The starting design is a 94-residue minibinder that lays its first two helices across a mostly helical face of its target, a lysozyme inhibitor LprI family protein from Psychrosphaera. Every structure here is predicted, and every verdict on binding is computed from those structures rather than measured.

Target sequence: MLNKKFLLVYLLLFVSEGLLANKIDAEYVDRFGVPEVNVCKTKFDDKVNYSACLDTVHTSKVRELEIWQKNIVFKLQEVAEINGRRDAITLFKSTSKEFEQFKNKNCKWQYLSMLPDASIAANMSKECHIYMTIQRTNELKQLSQFEFF

Starting design: SKRARRFFRQLRELLELLLDFVDEDLDEVRDVFRVLIKFLKKSPRLKKYIKDPEKILEIAKKVPKSDSIEEIKELIKELIEIIKKDDDDDDDDD

Folding the sequences together gives this model.
């Protein structure tokens, strides 16, 4: 340190860079156009609060998916009382497990493709998880209305 | 019996998830109940294990017709209590 003026300028530069680095680019857009993610973007312009908002959305969508999965399992158990096909239940539960494995891998290659920008990579991965969870839920809601025998 | 235990557990767990979810998305809970009612009307397990299946259906049918979070929560709680009571009575018969 040569003198107090250099230290002060150095500290001001660090603070300024830190504030800008925490901001989300105003042009940034969720690739999937998910309305609940857009709400997060509207509410928050900083990376930390945006990421936390995505976590809240993802948790809510996972809970919604679980509800519809249990609804399908309940229905398939009723059908099995009629046709004896409990193997359909086992296979459906397997597809739920396989969906989670596929979602993890499908979002991970997108994450890896954005490195070394780790904050963008993390947000894009969370957006992927939200989108895939919504899509699977919509599929199960549509299937739940069908009368199986 | 194992089949009775599975029925009571599955229905209770679904209802408890729905109860916890009412505050997040009322319309989704109503949608789940619309589908669930169709299954329960034809349900061999409901008729076999529940003492008063028409009471369950009567309460369940009120859920998609309500716009009140508080009313929907009370209806789901009432269903859960009936399920718990019938589960306990079935367990005592073993």
């Amino acid at each position: 340190m040569l003198n107090k003026k250099f230290l002060l300028v150095y500290l001001l530069l660090f603070v300024s860079e830190g504030l800008l680095a925490n901001k989300i680019d105003a042009e940034y857009v969720d690739r999937f156009g998910v309305p609940e993610v857009n709400v997060c973007k509207t509410k928050f312009d900083d990376k930390v609060n945006y990421s936390a908002c995505l976590d809240t959305v993802h948790t809510s969508k996972v809970r919604e998916l679980e509800i519809w999965q249990k609804n399908i399992v309940f229905k398939l158990q009723e059908v099995a009382e009629i046709n004896g096909r409990r193997d359909a239940i086992t296979l459906f539960k397997s597809t739920s497990k396989e969906f989670e494995q596929f979602k993890n891998k499908n979002c991970k290659w997108q994450y890896l493709s954005m490195l070394p920008d780790a904050s963008i990579a993390a947000n894009m991965s969370k957006e992927c998880h939200i989108y895939m969870t919504i899509q699977r839920t919509n599929e199960l809601k549509q299937l739940s209305q069908f009368e199986f025998f | 019996s194992k089949r009775a235990r599975r029925f009571f557990r599955q229905l209770r767990e679904l209802l408890e998830l729905l109860l916890d979810f009412v505050d997040e998305d009322l319309d989704e809970v109503r949608d789940v109940f619309r589908v669930l009612i169709k299954f329960l009307k034809k349900s061999p397990r409901l008729k076999k294990y529940i003492k008063d299946p028409e009471k369950i259906l009567e309460i369940a049918k009120k859920v998609p017709k309500s716009d009140s979070i508080e009313e929907i929560k009370e209806l789901i709680k009432e269903l859960i209590e009936i399920i718990k009571k019938d589960d306990d009575d079935d367990d005592d018969d073993d």

The middle of the interface is hydrophobic. The binder's Phe7, Leu11, Leu36 and Leu40 gather around target Phe74, while its Leu17, Leu18, Phe21 and Val32 cover target Ile67. Salt bridges lie around this patch, joining binder Glu13, Glu24, Glu28, Lys42 and Arg45 to target Lys70, Arg63, Lys141, Glu147 and Glu78, respectively. Each trial changes the binder and is compared with the running best, initially this design.

Trial 1 makes Asp31Glu/Arg45Leu, and computed binding goes up. Binder Glu31 rests on target Trp68, as the aspartate did. Leu45 gives up the arginine's salt bridge to target Glu78 and its hydrogen bond to the Phe74 backbone, but stays against Glu78 and Glu81. Elsewhere, binder Arg6 pairs with target Glu81, and binder Gln10 hydrogen-bonds to target Lys70. These gains may outweigh the losses, though neither change can be credited alone. Both are carried forward.

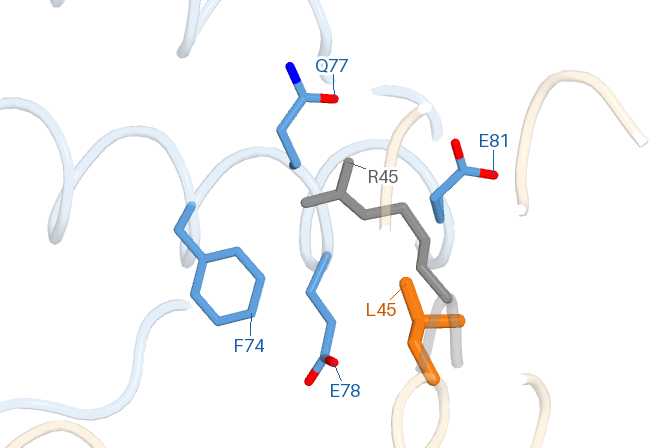
Arg45Leu beside target Phe74, Gln77, Glu78 and Glu81, with the old side chain gray, the new one orange and target residues blue. Each close-up shows one of several predicted models, with close polar atoms joined by dashes; the text counts only contacts that most of the models share.

Trial 2 tries Glu24Leu/Asp25Asn, and the predicted effect is strongly negative. Binder Asn25 turns a like-charge encounter with target Glu64 into a hydrogen bond. Leu24, however, can only lean on target Arg63, where the glutamate formed a salt bridge and also hydrogen-bonded to Ser60. Losing that polar anchor is the likelier cause.

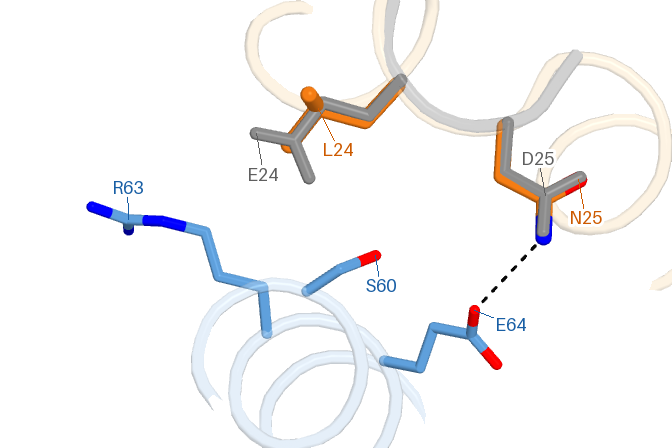
Glu24Leu and Asp25Asn with target Ser60, Arg63 and Glu64.

With Arg3Lys/Glu13Asp/Glu24Arg/Glu28Gln in trial 3, the design is much less likely to bind, by the model. Binder Asp13 still pairs with target Lys70, and Gln28 hydrogen-bonds to target Glu64, Trp68 and Lys141. But Lys3 loses the salt bridge to target Glu81, and Arg24 puts a positive charge beside target Arg63. Replacing attraction with repulsion there probably contributes, although the four changes cannot be separated.

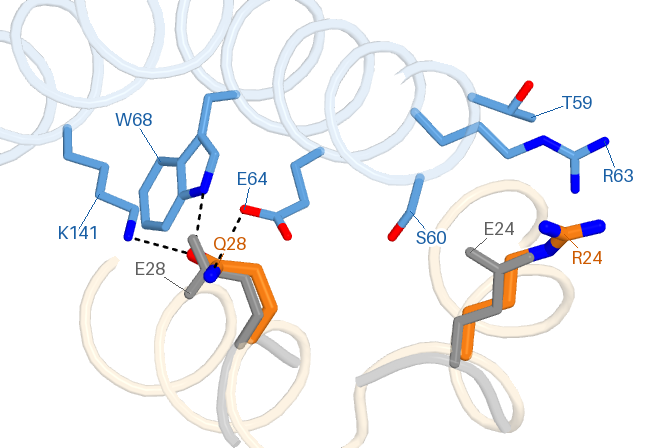
Glu28Gln and Glu24Arg among target Thr59, Ser60, Arg63, Glu64, Trp68 and Lys141.

Trial 4 makes the single change Gln10Leu, and computed binding goes down sharply. The binder's glutamine lay against target Phe74 while hydrogen-bonding to Lys70. Leucine could supply the nonpolar surface but not the bond, which suggests that the amide matters. The model cannot place this variant reliably, so its new contacts are unknown.

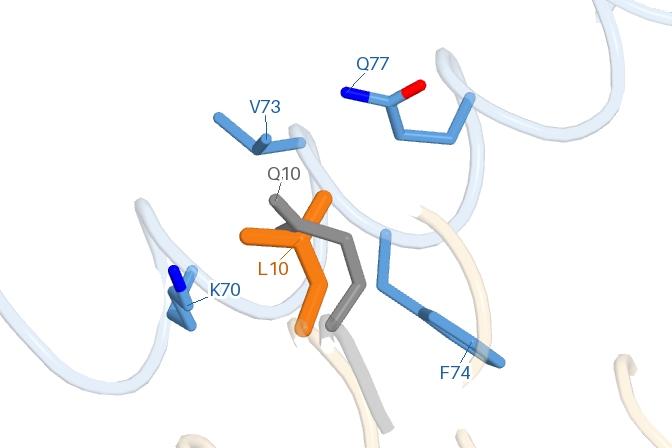
Gln10Leu, overlaid on the earlier design's pose, with target Lys70, Val73, Phe74 and Gln77.

For Glu13Lys/Glu28Met in trial 5, the predicted effect is large and negative. Binder Lys13 has the same charge as target Lys70, the glutamate's former partner, and finds no lasting contact. Met28 lies against target Glu64, Ile67 and Trp68 without the old polar links to Trp68 and Lys141. Either the charge reversal or the long nonpolar side chain could be responsible.

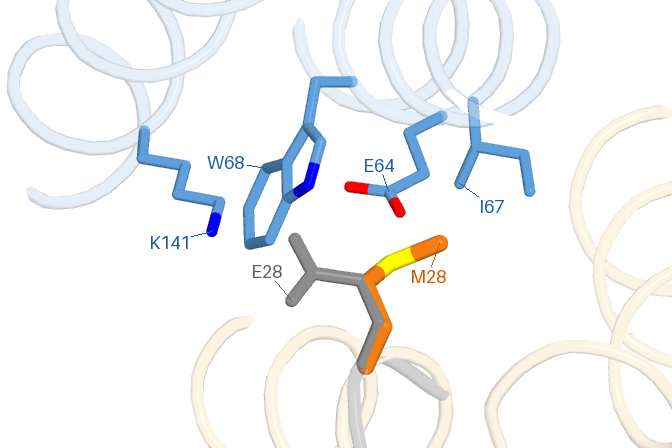
Glu28Met with target Glu64, Ile67, Trp68 and Lys141.

Trial 6 tests Glu24Lys alone, and computed binding goes down. The lysine only grazes target Ser60, the salt bridge to target Arg63 disappears, and binder Asp20 loses its backbone hydrogen bond to that arginine. Because this change is isolated, it supports the inference that a positive side chain is a poor neighbor for Arg63.

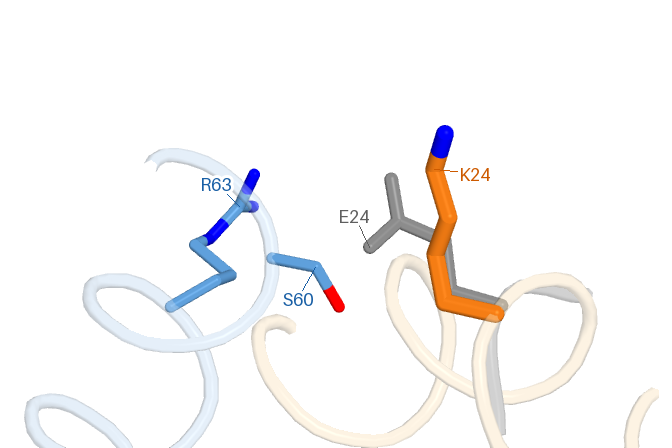
Glu24Lys next to target Ser60 and Arg63.

Trial 7 combines Glu13Asn/Phe21Ala/Glu24Ile/Pro44Ala, and the model finds the result far less likely to bind. No dependable bound arrangement emerges. The changes remove the acidic partners of target Lys70 and Arg63, the ring covering target Ile67, and the proline touching target Glu78 and Ile82. Losses at both ends of the interface plausibly add up.

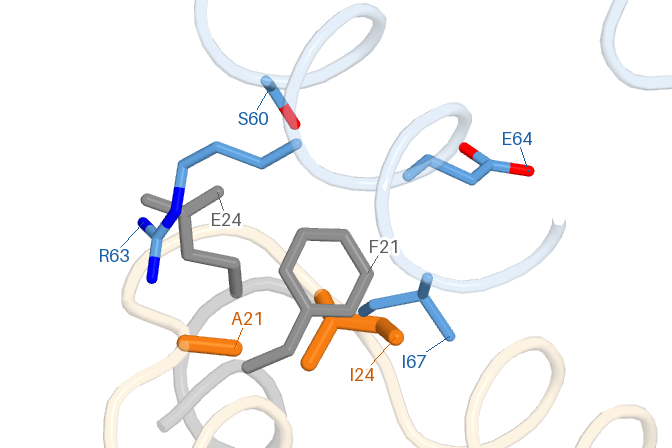
Phe21Ala and Glu24Ile, overlaid on the earlier design's pose, with target Ser60, Arg63, Glu64 and Ile67.

In trial 8 the change is Leu18Ile, and the predicted effect is positive. Isoleucine is the same size as leucine but branches closer to the backbone. It only brushes target Ile67, where leucine sat against it, while binder Leu14 gains contact with target Phe74. The local contact does not explain the gain, which may come from the helix settling differently. Ile18 joins the running best.

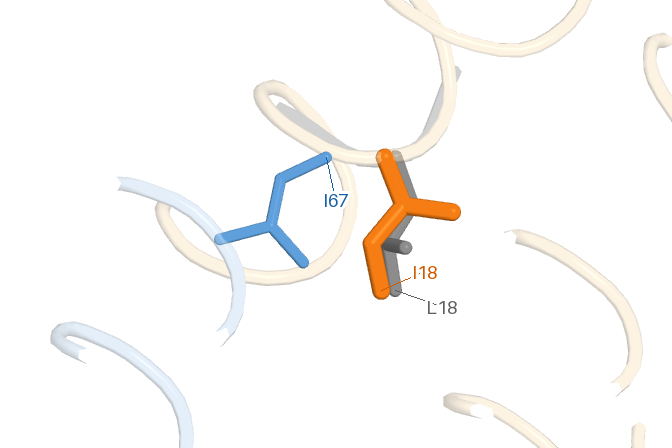
Leu18Ile beside target Ile67.

Trial 9 brings Arg3Asn/Glu13Ala/Asp20Ser/Phe39Tyr, and computed binding goes down steeply. The binder loses the charges that paired with target Glu81 and Lys70, and adds a hydroxyl to the ring that lay against target Phe74, Lys75 and Glu78. The missing salt bridges are reasonable suspects, but the variant's placement is too uncertain to tell.

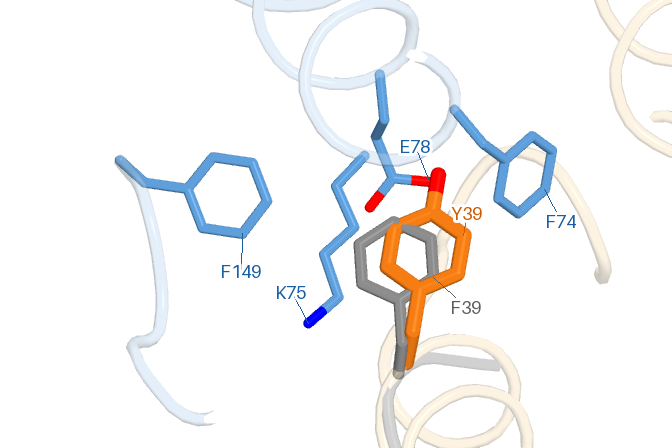
Phe39Tyr, overlaid on the earlier design's pose, with target Phe74, Lys75, Glu78 and Phe149.

Leu36Asn, in trial 10, leaves the design less likely to bind, by the model. The asparagine hydrogen-bonds to target Asn71 and Lys75 but abandons leucine's contact with Phe74. Binder Leu14 also leaves that ring, and Gln10 and Glu13 lose their polar links to target Lys70. New hydrogen bonds apparently do not repay this disturbance of the hydrophobic center.

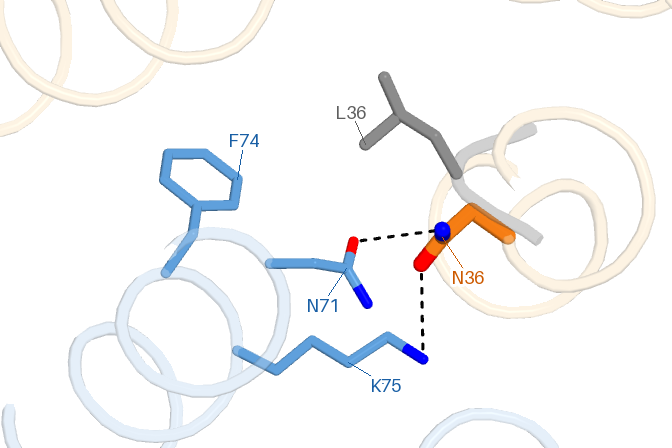
Leu36Asn with target Asn71, Phe74 and Lys75.

Trial 11 makes Glu28Phe, and the predicted effect is negative. The ring contacts target Glu64, Ile67 and Trp68, replacing a side chain that hydrogen-bonded to Trp68 and paired with target Lys141. It removes a like-charge encounter with Glu64, but a bulky hydrophobic group may fit poorly between charged target residues.

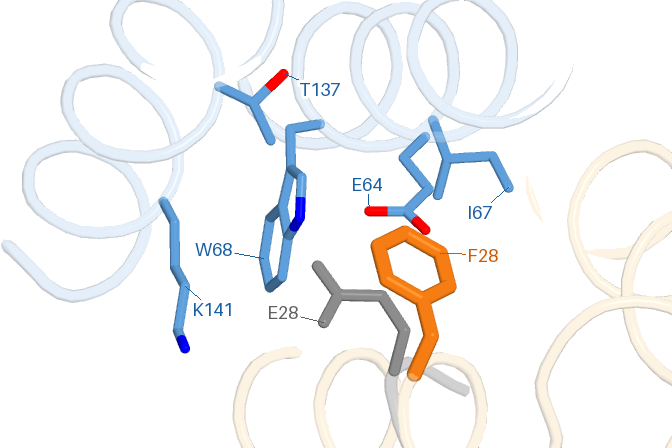
Glu28Phe among target Glu64, Ile67, Trp68, Thr137 and Lys141.

Trial 12 pairs Arg3Phe/Phe21Leu, and computed binding goes down a long way. Binder Phe3 touches target Glu81 but cannot form a salt bridge. Leu21 keeps contact with target Glu64 and Ile67 but no longer reaches Arg63, and binder Glu28 stops packing against target Trp68. Reduced coverage at position 21 may matter, though its share of the loss is unknown.

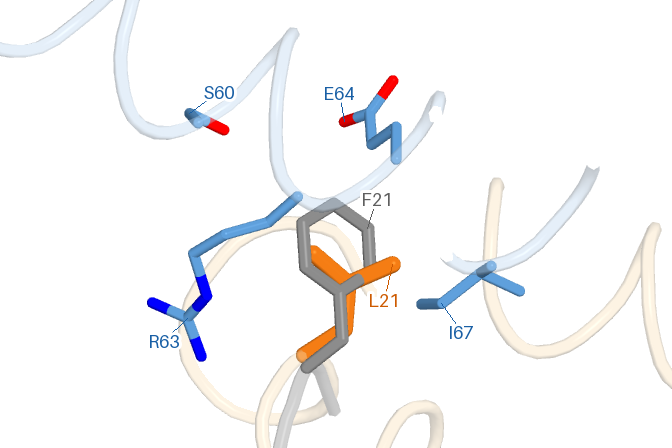
Phe21Leu with target Ser60, Arg63, Glu64 and Ile67.

Phe21Val stands alone in trial 13, and the model rates this variant less likely to bind. Valine touches target Arg63 and Ile67 but misses Glu64, and binder Glu28 again loses its packing against target Trp68. Neither leucine nor valine spans the surface that phenylalanine covers, suggesting that the ring's breadth is useful.

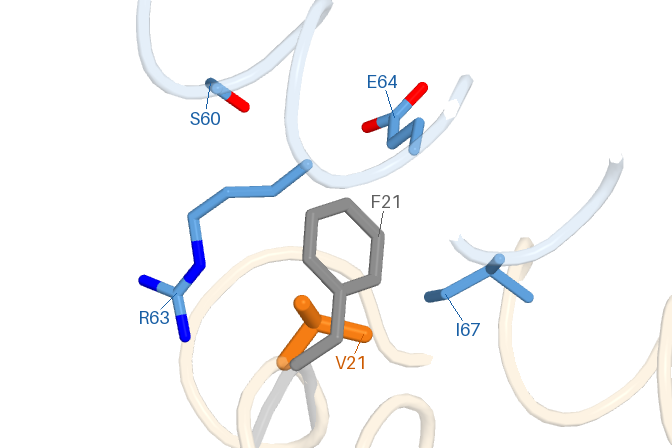
Phe21Val against target Ser60, Arg63, Glu64 and Ile67.

Trial 14 introduces Phe39Ala, and computed binding goes down. The binder's ring stretched across target Phe74, Lys75 and Glu78, whereas alanine reaches only Phe74. Binder Gln10 and Leu14 also come away from Phe74, and Gln10 loses its bond to target Lys70. As with Leu36Asn, altering a residue on the second helix seems to loosen the first.

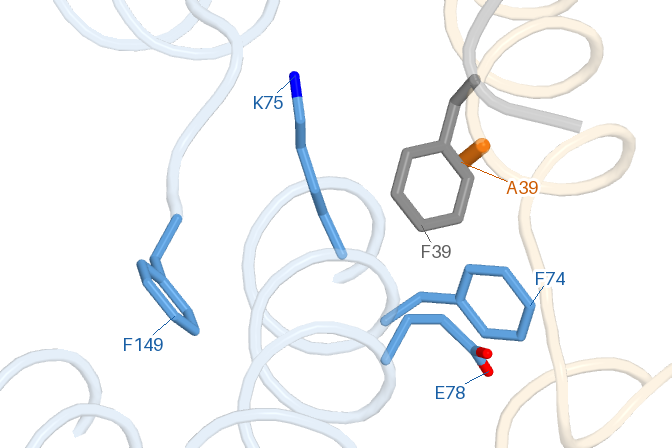
Phe39Ala with target Phe74, Lys75, Glu78 and Phe149.

Arg6Ala/Glu13Pro/Leu14Asp/Tyr49Arg, in trial 15, has a strongly negative predicted effect. The model settles on no trustworthy placement, so any explanation rests on chemistry. Proline at binder position 13 removes the salt bridge to target Lys70 and tends to disrupt helices. Aspartate at 14 puts a charge where leucine met target Lys70, Asn71 and Phe74. The arginine that rested on target Gln77 is also gone, while binder Tyr49 had no consistent target contact to lose.

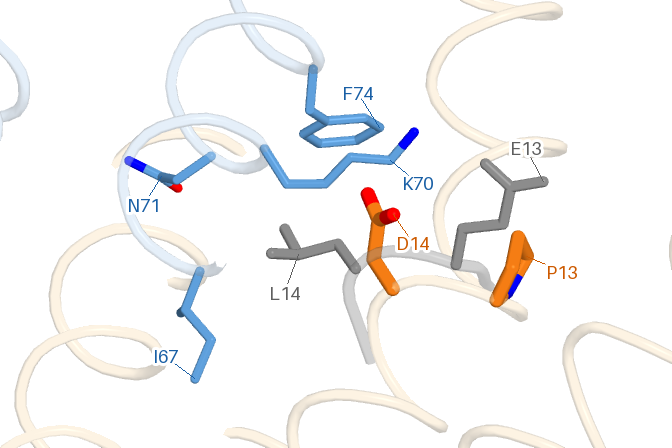
Leu14Asp and Glu13Pro, overlaid on the earlier design's pose, with target Ile67, Lys70, Asn71 and Phe74.

Trial 16 makes Glu28Ser, and computed binding stays about level. Serine gives up the links to target Trp68 and Lys141, but hydrogen-bonds to Glu64 instead of crowding it with negative charge. Binder Glu31 now touches target Lys141. The glutamate's benefits and costs may roughly cancel, which points to bulk or hydrophobicity as the trouble with Glu28Phe. The running best is unchanged.

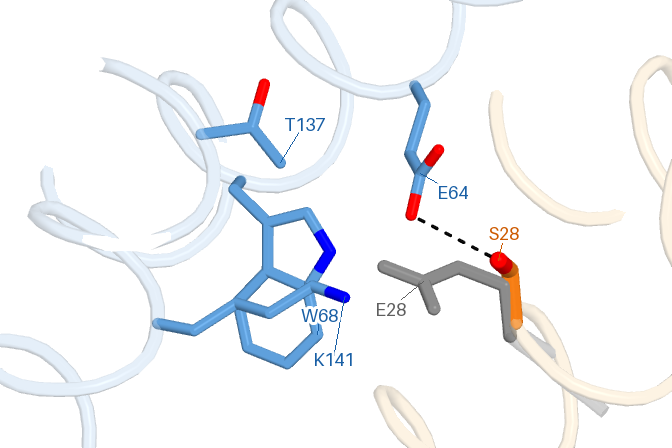
Glu28Ser with target Glu64, Trp68, Thr137 and Lys141.

With Glu24Thr/Glu28Lys in trial 17, the predicted effect is roughly neutral. Binder Thr24 hydrogen-bonds to target Arg63, preserving a polar link in place of the salt bridge. Lys28 pairs with target Glu64 but sits near the positive target residues Lys61 and Lys141, so either charge at position 28 meets both attraction and repulsion. The two changes may each be tolerated or may offset one another, and neither is kept.

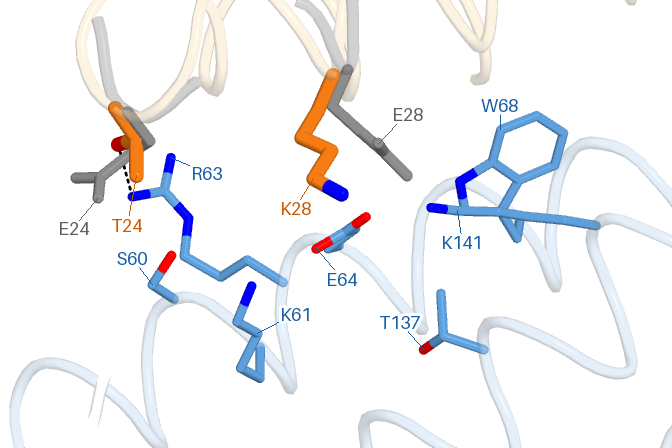
Glu28Lys and Glu24Thr among target Ser60, Lys61, Arg63, Glu64, Trp68 and Lys141.

Trial 18 combines Arg3Ala/Glu28Ala/Val35Asn/Ile56Val, and the design is more likely to bind, by the model. Binder Asn35 keeps valine's contact with target Trp68 and adds hydrogen bonds to target Asn71, Lys75 and Ser144, including the serine's backbone. Ala28 rests on target Glu64 without repelling it, and binder Glu31 takes over the salt bridge to target Lys141. Ala3 scarcely reaches target Glu81, and position 56 has no regular target contact before or after. The new bonds and the relieved repulsion are plausible causes, but no change is isolated. All four are carried forward.

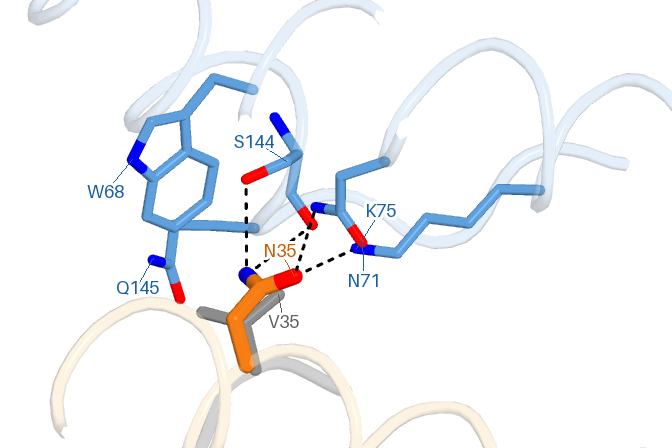
Val35Asn with target Trp68, Asn71, Lys75, Ser144 and Gln145.

The design from trial 18 is the overall best, carrying Arg3Ala/Leu18Ile/Glu28Ala/Asp31Glu/Val35Asn/Arg45Leu/Ile56Val. Its computed binding is far above that of the start, and its interface is predicted with confidence.

Final design: SKAARRFFRQLRELLELILDFVDEDLDAVREVFRNLIKFLKKSPLLKKYIKDPEKVLEIAKKVPKSDSIEEIKELIKELIEIIKKDDDDDDDDD

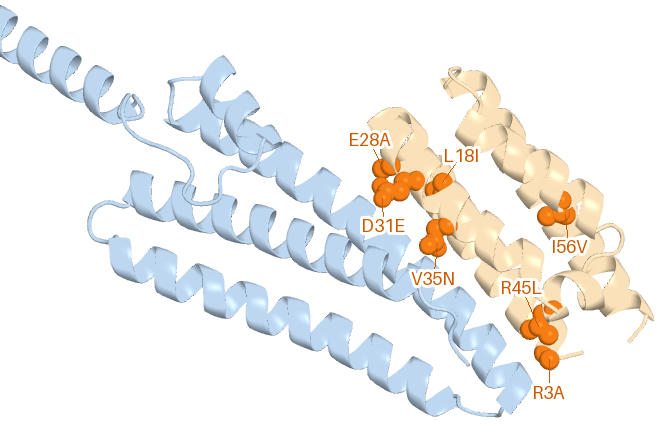
The whole final complex, with the target pale blue, the binder pale orange and side chains that differ from the start as orange spheres.

Against this target, the predictions favor a well-covered hydrophobic center. Binder Phe7, Leu11, Leu14, Leu36, Phe39 and Leu40 surround target Phe74, while Ile18, Phe21 and Val32 cover target Ile67. Single changes support large aromatic side chains at 21 and 39, a nonpolar one at 36, and isoleucine over leucine at 18.

Around that center, they favor polar partners for the target's positive residues. Target Lys70 is met by binder Gln10 and Glu13, although position 13 was only ever changed alongside others. Target Arg63 suits glutamate at binder position 24, with threonine a possible substitute. Evidence from combined changes also supports a small side chain at 28, glutamate at 31 near target Lys141, leucine at 45, and asparagine at 35, which reaches target Asn71 and Lys75 while leaving Leu36 on Phe74.

The predictions count against a positive charge at binder position 24, leucine at 10, a bulky hydrophobic group at 28 and smaller side chains at 21 or 39. They also disfavor gaining hydrogen bonds at the expense of the packing around target Phe74.